User: The target is a DUF134 domain-containing protein from a Euryarchaeota archaeon: MENMLNRRKGRPPTAKRVTYNYLPREFYVEGAVESVVLDVFELEALRLVDCEGLSLQGAAERMGTSRSTVWRLLRRGRRKLADAVVHGKRIVLKGR

The starting design is an 81-residue minibinder: SKEERREELLRRIREVKRKMMKVLEEMIEEADERLMRGEAVRMSFLPGGYIFKGKRDYAEEIAKLQEELRKLQRELREVES

Computed backbone of the complex, before any changes:
């Protein structure tokens, strides 16, 4: 009974409930000449886990993906935010 | 000299930024460890970066480094004016 459609590993789906239009597309830092591009799926993982406090499993269910995918998105997103804060880079949101 | 002072300030700024990256990397690793154990991890976005209450007061460590960075950047601007 199990098939690839039920697992969807390796491809994070777009969460239908996420509204990216209300977030700034760019976070300005005066004097910045570099940008870090934050993927909208990285942002969603950050929102669900770091802001809302969901477990990896809870976030995975909300995003329609696996715990391992959420974990990878979190690690990438967290490192991008750290880089932007420390080095004064703009944060640019990239989505579909 | 003015150039020697400028080079010293730039060197110190780079060092403070390196320390900040290290603190944030250690915070991220602790958060990752907690998530792997099944714990919920909450962070708040505040001016000045990530907030995560872990085994260390990362927010306090970052705040101290940010204050040092602001001081050095002010001094650099004065030298360059």
């Amino acid at each position: 009974m199990e098939n690839m459609l039920n697992r969807r590993k390796g491809r994070p789906p777009t969460a239908k409930r996420v509204t990216y239009n209300y977030l700034p597309r760019e976070f300005y830092v005066e004097g910045a000449v570099e940008s870090v591009v934050l993927d909208v799926f990285e942002l969603e993982a950050l929102r669900l886990v770091d802001c809302e406090g969901l477990s990896l499993q809870g976030a995975a269910e909300r995003m329609g993906t696996s715990r391992s995918t959420v974990w990878r998105l979190l690690r990438r997103g967290r490192r991008k935010l750290a880089d932007a804060v420390v080095h004064g880079k703009r944060i640019v949101l990239k989505g579909r | 000299s003015k150039e020697e002072r400028r080079e010293e300030l730039l060197r110190r700024i780079r060092e403070v930024k390196r320390k900040m990256m290290k603190v944030l990397e250690e915070m991220i690793e602790e958060a990752d460890e907690r998530l792997m154990r099944g714990e919920a991890v909450r962070m708040s976005f505040l001016p000045g970066g990530y907030i995560f209450k872990g085994k260390r007061d990362y927010a306090e460590e970052i705040a101290k480094l940010q204050e040092e960075l602001r001081k050095l950047q002010r001094e650099l601007r004065e030298v360059e004016s």

Where do they meet?

Advisor: The binder's first helix and the loop after it lie against the target's helical stretch from Trp71 to His87 and a neighboring patch from Val49 to Leu56. All structures and effects on binding here are computed by a model, not measured.

User: The first trial changes binder Asp32 to Val and Met43 to Tyr. What happens?

Advisor: The pair ranks lower than the starting design. Asp32 normally hydrogen-bonds to target Trp71 and forms a salt bridge with Arg75, while Met43 rests against target Asp50 and Arg78. The variant has no reliable placement, and either edit could be responsible.

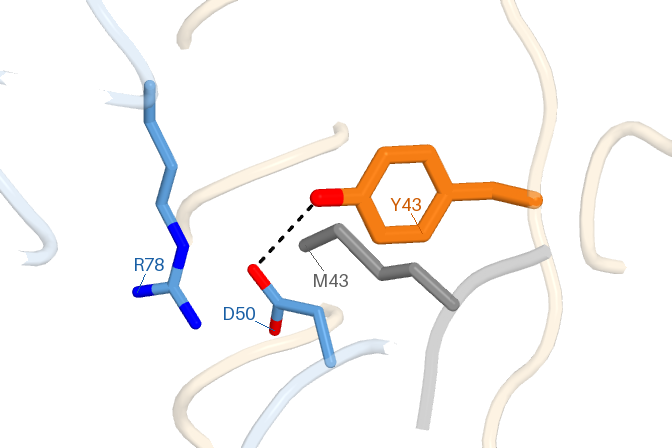
Met43 to Tyr beside target Asp50 and Arg78, with the old side chain gray, the new one orange and target residues blue. Each close-up shows one of several predicted models, with close polar atoms joined by dashes; the text goes by what most predictions agree on, which may be fewer bonds.

User: What about Phe45 to Pro, in the binder's loop?

Advisor: It is predicted to weaken binding. Phe45 leans on target Leu81, and with proline the binding position becomes uncertain. Proline may shorten that hydrophobic reach or distort the loop.

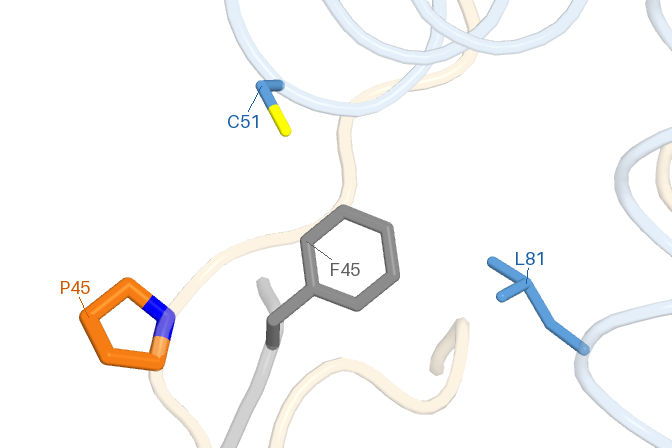
Phe45 to Pro, overlaid on the earlier pose, with target Cys51 and Leu81.

User: And Glu29 to Lys, on the helix?

Advisor: The modelled interface deteriorates. Glu29 forms salt bridges with target Arg75 and Arg79, so lysine probably turns attraction into repulsion. No dependable pose emerges.

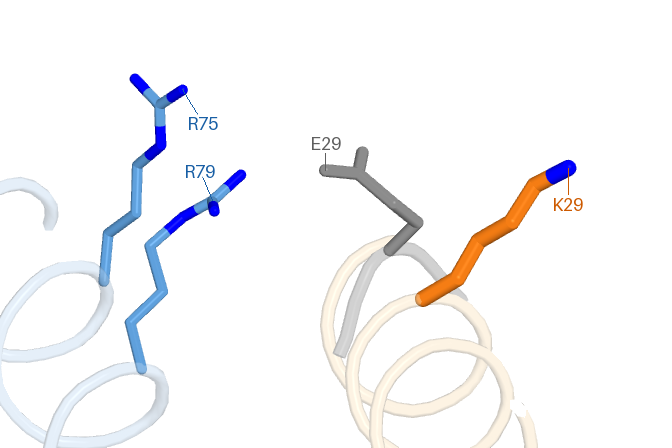
Glu29 to Lys near target Arg75 and Arg79.

User: How do Ala31 to Asn and Val41 to Ile fare together?

Advisor: They make a poorer predicted binder. Ala31, on the helix, grazes target Arg78, and Val41, in the loop, brushes Val49, Asp50, Gly53 and Arg78. The variant's pose is uncertain, and such light contacts do not explain the loss.

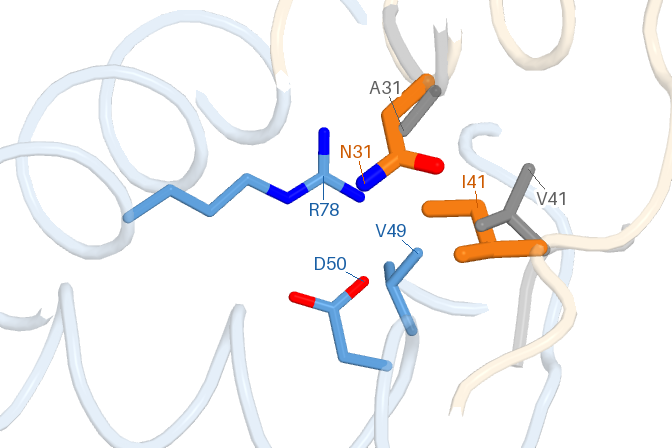
Val41 to Ile and Ala31 to Asn, overlaid on the earlier pose, with target Val49, Asp50 and Arg78.

User: What does Ala40 to Arg do in the loop?

Advisor: It is predicted to strengthen binding greatly, and this becomes the working design. Alanine just reaches target Gly53, and arginine adds only a faint touch on Ser55. Its charge might suit the nearby acidic target residues Asp50 and Glu52, but no salt bridge appears, and the contacts leave the gain unexplained.

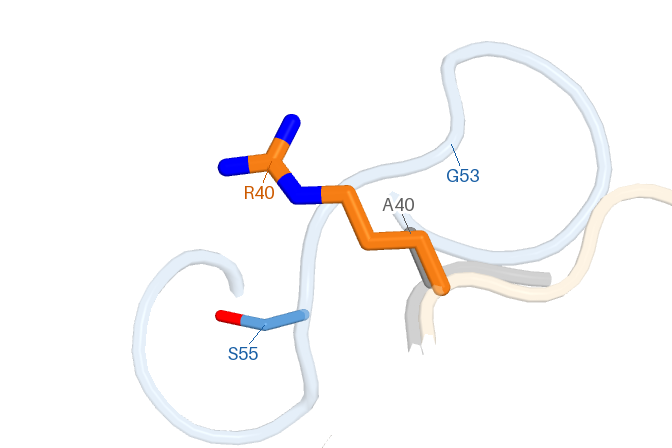
Ala40 to Arg beside target Gly53 and Ser55.

User: What about Met21 to Tyr with Val41 to Tyr?

Advisor: This ranks below the working design. On the helix, Met21 spans target Ala82, Asp83, Val86 and His87, whereas tyrosine keeps only Ala82 and Val86. Tyr41 gains hydrogen bonds to target Asp50 and Arg78, and binder Leu24 reaches Val85, but binder Arg42 leaves Gly53. New hydrogen bonds do not guarantee a net gain.

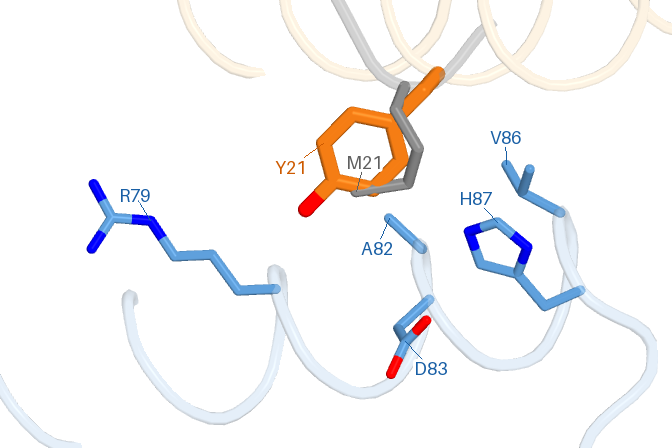
Met21 to Tyr with target Arg79, Ala82, Asp83, Val86 and His87.

User: And Met21 to Leu alone?

Advisor: That is predicted to be harmful. Leucine likewise holds target Ala82 and Val86 while giving up Asp83 and His87, and binder Lys17 loses His87 too. Methionine's flexible, unbranched chain seems to follow this surface better than either replacement.

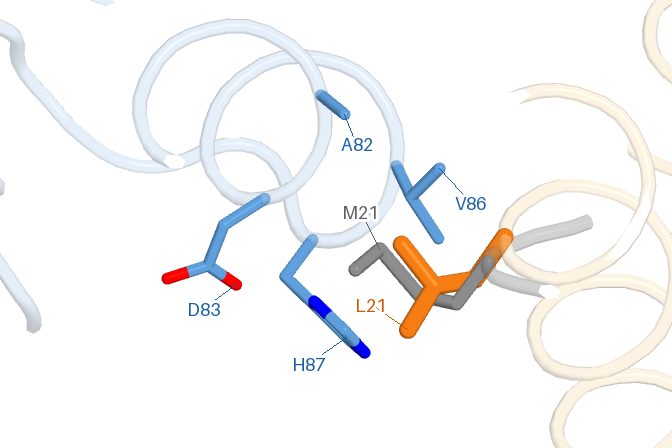
Met21 to Leu with target Ala82, Asp83, Val86 and His87.

User: How does Met43 to Gln with Phe45 to Tyr turn out?

Advisor: The modelled interface deteriorates sharply. In the working design, Met43 lies against target Asp50 and Arg78, and Phe45 covers Arg78, Leu81 and Ala82. Both edits add polarity, which may disrupt this packing, but the variant cannot be placed reliably.

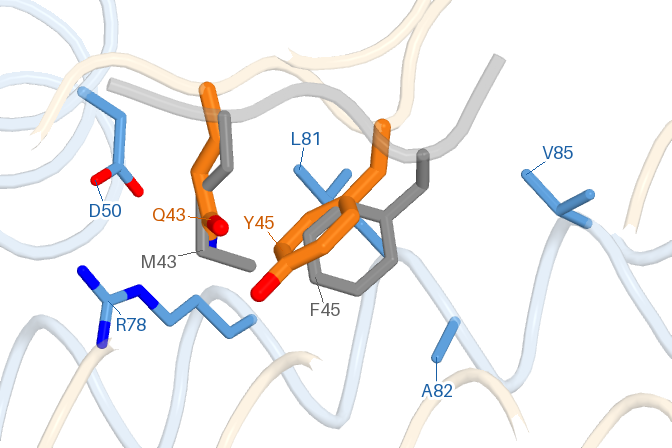
Phe45 to Tyr and Met43 to Gln with target Asp50, Arg78, Leu81, Ala82 and Val85.

User: Next comes Val41 to Asp with Arg42 to Leu.

Advisor: The result is a much poorer predicted binder, with no settled pose. Arg42 hydrogen-bonds to the backbone of target Cys51 and rests on Glu52 and Gly53. Leucine's side chain cannot donate that bond, and Asp41 could repel target Asp50. Either may contribute.

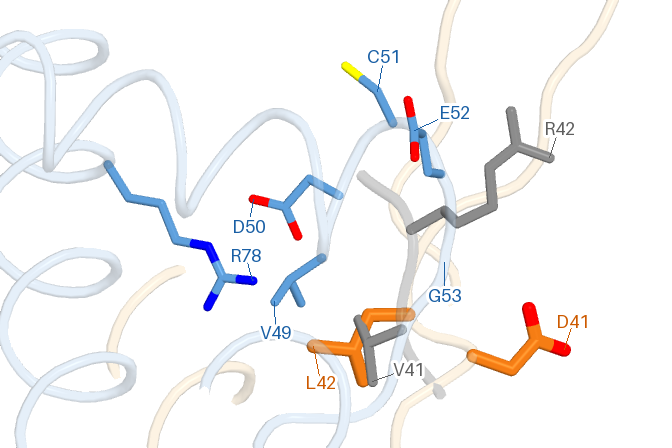
Arg42 to Leu and Val41 to Asp with target Val49 through Gly53 and Arg78.

User: What about Met43 to Arg by itself?

Advisor: It ranks far lower. Besides its packing, Met43 makes a backbone-to-backbone hydrogen bond with target Asp50. Arginine could in principle keep that bond, yet the pose becomes uncertain, suggesting that a neutral, nonpolar side chain matters beside target Asp50 and Arg78.

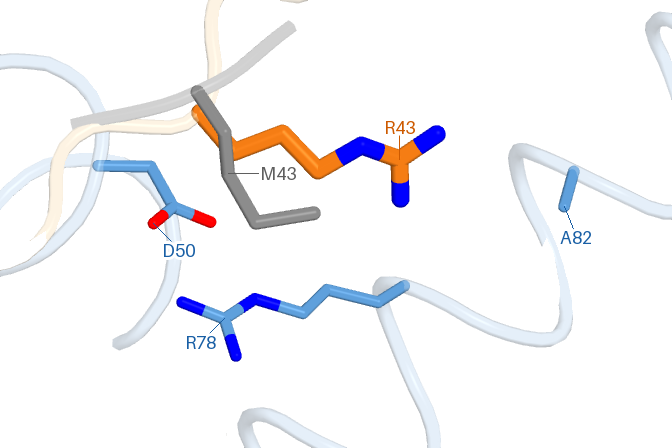
Met43 to Arg with target Asp50, Arg78 and Ala82.

User: And Met43 to Glu with Phe45 to Val?

Advisor: Predicted binding is much weaker, again without a trustworthy pose. Glutamate puts a charge where methionine meets target Asp50, and valine offers less surface than phenylalanine to Arg78, Leu81 and Ala82. Their effects cannot be separated.

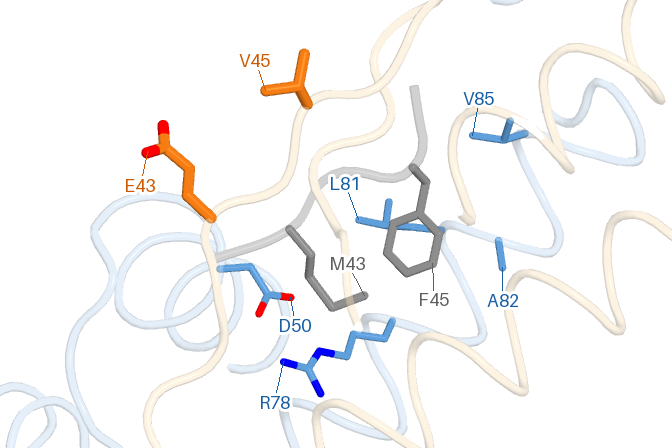
Met43 to Glu and Phe45 to Val, overlaid on the earlier pose, with target Asp50, Arg78, Leu81, Ala82 and Val85.

User: What comes of Glu25 to Leu with Phe45 to Ile?

Advisor: The modelled interface improves, and both edits join the working design. Helix residue Glu25 initially forms a salt bridge with target Arg79 but by now hardly meets it. Leucine settles against that arginine, plausibly along its nonpolar stem. Ile45 keeps phenylalanine's partners, and binder Pro47 gains target Val85, although binder Lys17 and Met21 lose His87. The credit belongs to the pair.

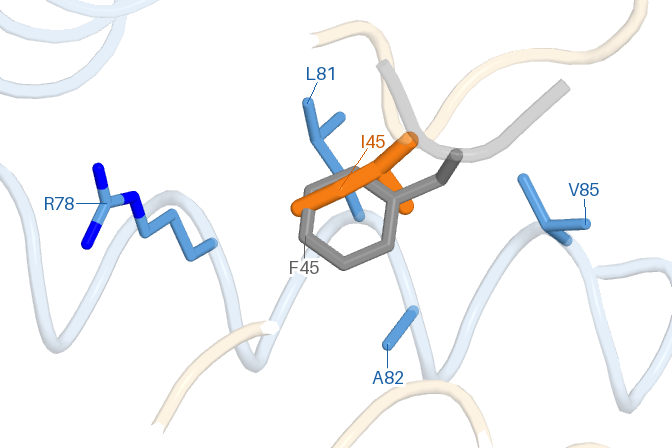
Phe45 to Ile with target Arg78, Leu81, Ala82 and Val85.

User: And Arg12 to Gln with Leu24 to Phe, both on the helix?

Advisor: Together they are predicted to be helpful, and both carry forward. Position 12 has no lasting target contact before or after. Leu24 rests on target Ala82, while the larger ring also covers Val85 and Val86, though binder Pro47 leaves Val85. Broader hydrophobic coverage is a plausible cause, but Phe24 is not tested alone.

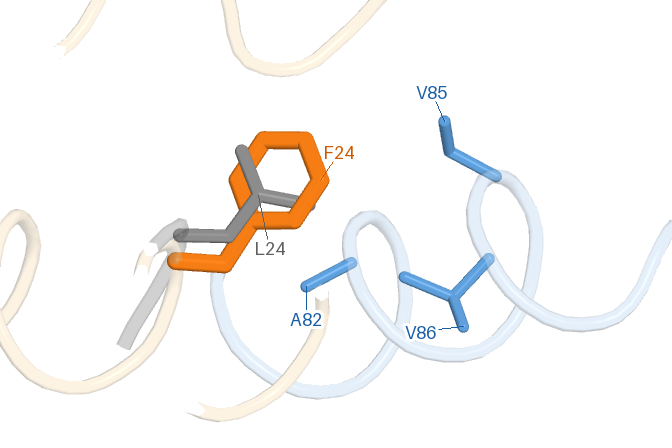
Leu24 to Phe with target Ala82, Val85 and Val86.

User: How about Met20 to Ile with Ile28 to Lys?

Advisor: That ranks far below the working design, and its pose is unreliable. These helix residues normally rest on target Val86 and Arg78, respectively. Lysine may repel the arginine, though the branched Ile20 could also fit badly.

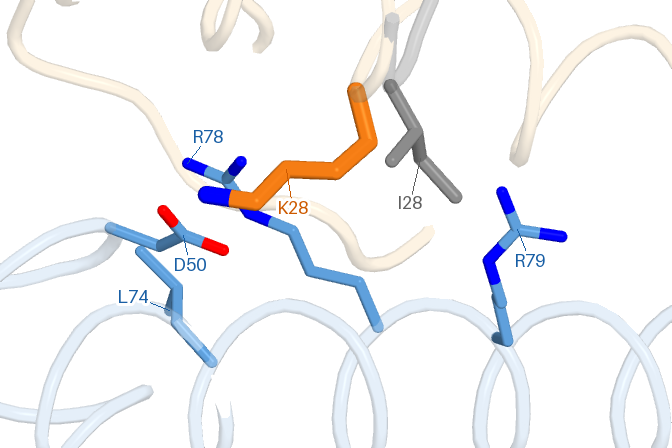
Ile28 to Lys, overlaid on the earlier pose, with target Asp50, Leu74, Arg78 and Arg79.

User: What about Ile28 to Gln with Met36 to Trp?

Advisor: They are predicted to weaken binding considerably. Gln28 still meets target Arg78. Further along the helix, Trp36 keeps methionine's contact with target Trp71 and adds Leu56, Arg67 and Ser68, while binder Asp32 gains a hydrogen bond to Trp71. However, binder Phe24 loses Val85 and Met43 loses Arg78, so the new contacts may come at the expense of the central fit.

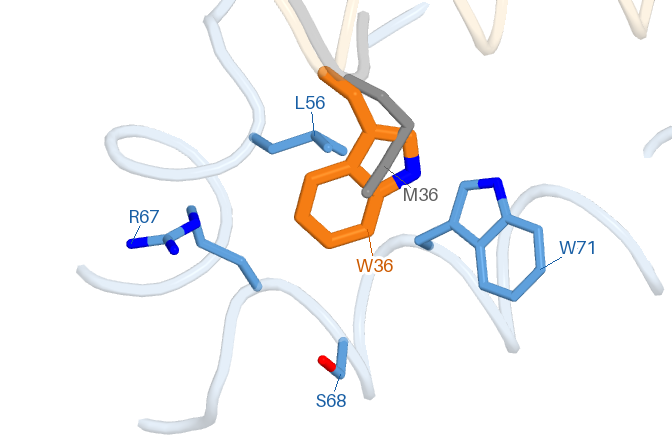
Met36 to Trp with target Leu56, Arg67, Ser68 and Trp71.

User: And Ile28 to Asp alone?

Advisor: It is a far poorer predicted binder, even though aspartate forms a salt bridge with target Arg78 and binder Asp32 gains a hydrogen bond to Trp71. Isoleucine's nonpolar packing on Arg78 appears more valuable than charge pairing, which also fits the lysine and glutamine trials.

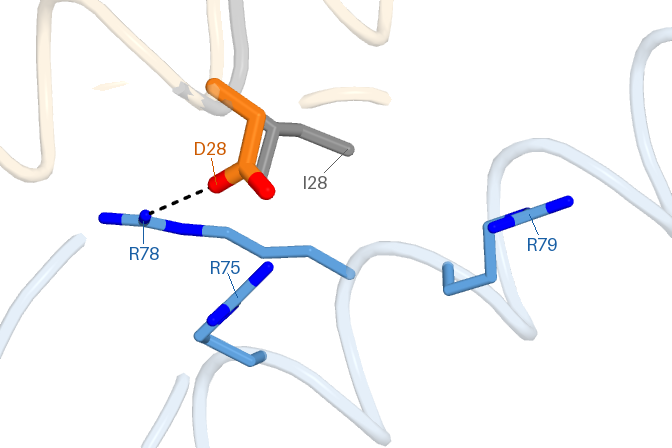
Ile28 to Asp with target Arg75, Arg78 and Arg79.

User: What does Leu35 to Lys do?

Advisor: It is predicted to be very harmful. On the helix, Leu35 nestles against target Val49 and Leu56, and with lysine no convincing pose remains. A charge is probably costly against this hydrophobic patch.

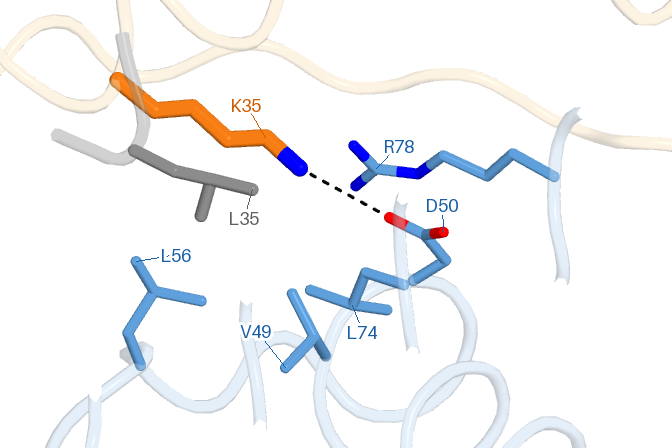
Leu35 to Lys with target Val49, Asp50, Leu56, Leu74 and Arg78.

User: How does Arg40 to Gly fare?

Advisor: It ranks lower. Arg40 by now lies against target Gly53, whereas glycine only skims Gly53 and Leu54. Removing the side chain may cost contact or loosen the binder's loop.

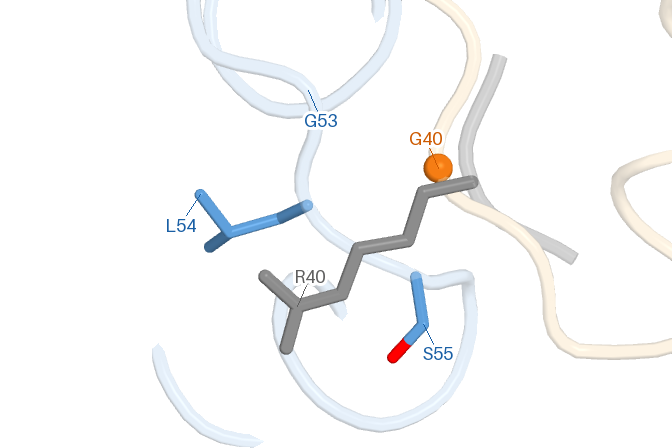
Arg40 to Gly with target Gly53, Leu54 and Ser55.

User: And Arg40 to Ile?

Advisor: The modelled interface deteriorates severely, although isoleucine still rests on target Gly53. That contact therefore cannot explain arginine's advantage over alanine, glycine and isoleucine. Its charge or its influence on the loop's shape might.

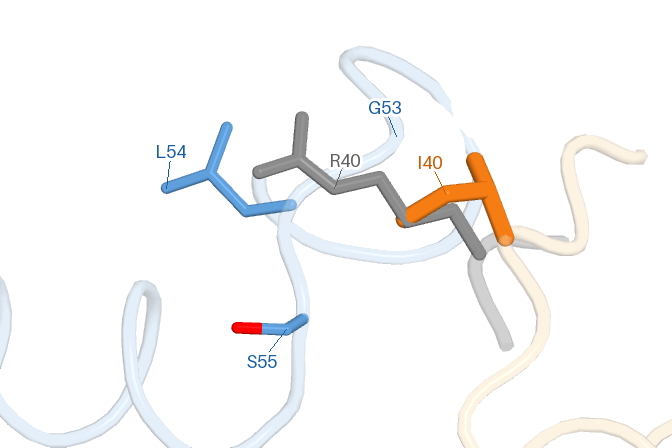
Arg40 to Ile with target Gly53, Leu54 and Ser55.

User: Which design is best overall?

Advisor: The one carrying Arg12 to Gln, Leu24 to Phe, Glu25 to Leu, Ala40 to Arg and Phe45 to Ile. It ranks far above the start and has a confidently predicted interface. Its sequence is: SKEERREELLRQIREVKRKMMKVFLEMIEEADERLMRGERVRMSILPGGYIFKGKRDYAEEIAKLQEELRKLQRELREVES

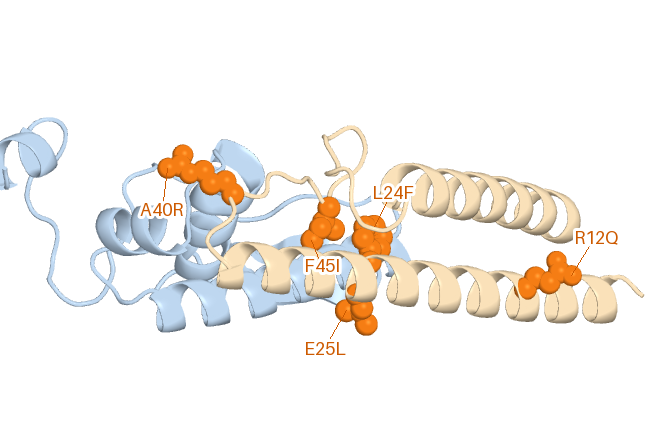
The whole final complex, with the target pale blue, the binder pale orange and side chains that differ from the start as orange spheres.

User: What does this target want from a binder?

Advisor: The predictions favor broad nonpolar packing. Binder Met21 and Phe24 cover the target around Ala82 and Val86, Leu35 fits Val49 and Leu56, and Ile45 lies over Leu81. Even target Arg78 and Arg79 suit nonpolar partners, with binder Ile28 and Met43 on the former and Leu25 on the latter. The support for Phe24, Leu25 and Ile45 comes only from paired edits.

Charge is favored at particular places. Binder Asp32 pairs with target Arg75 and Arg78, and Glu29 is preferred to lysine near Arg75 and Arg79. In the binder's loop, Arg42 bonds to the backbone of target Cys51, and Arg40 outranks every alternative tried.

The predictions argue against charged side chains at binder positions 28, 35 and 43, proline at 45 and replacing Met21, and against assuming that an extra hydrogen bond or salt bridge repays lost packing.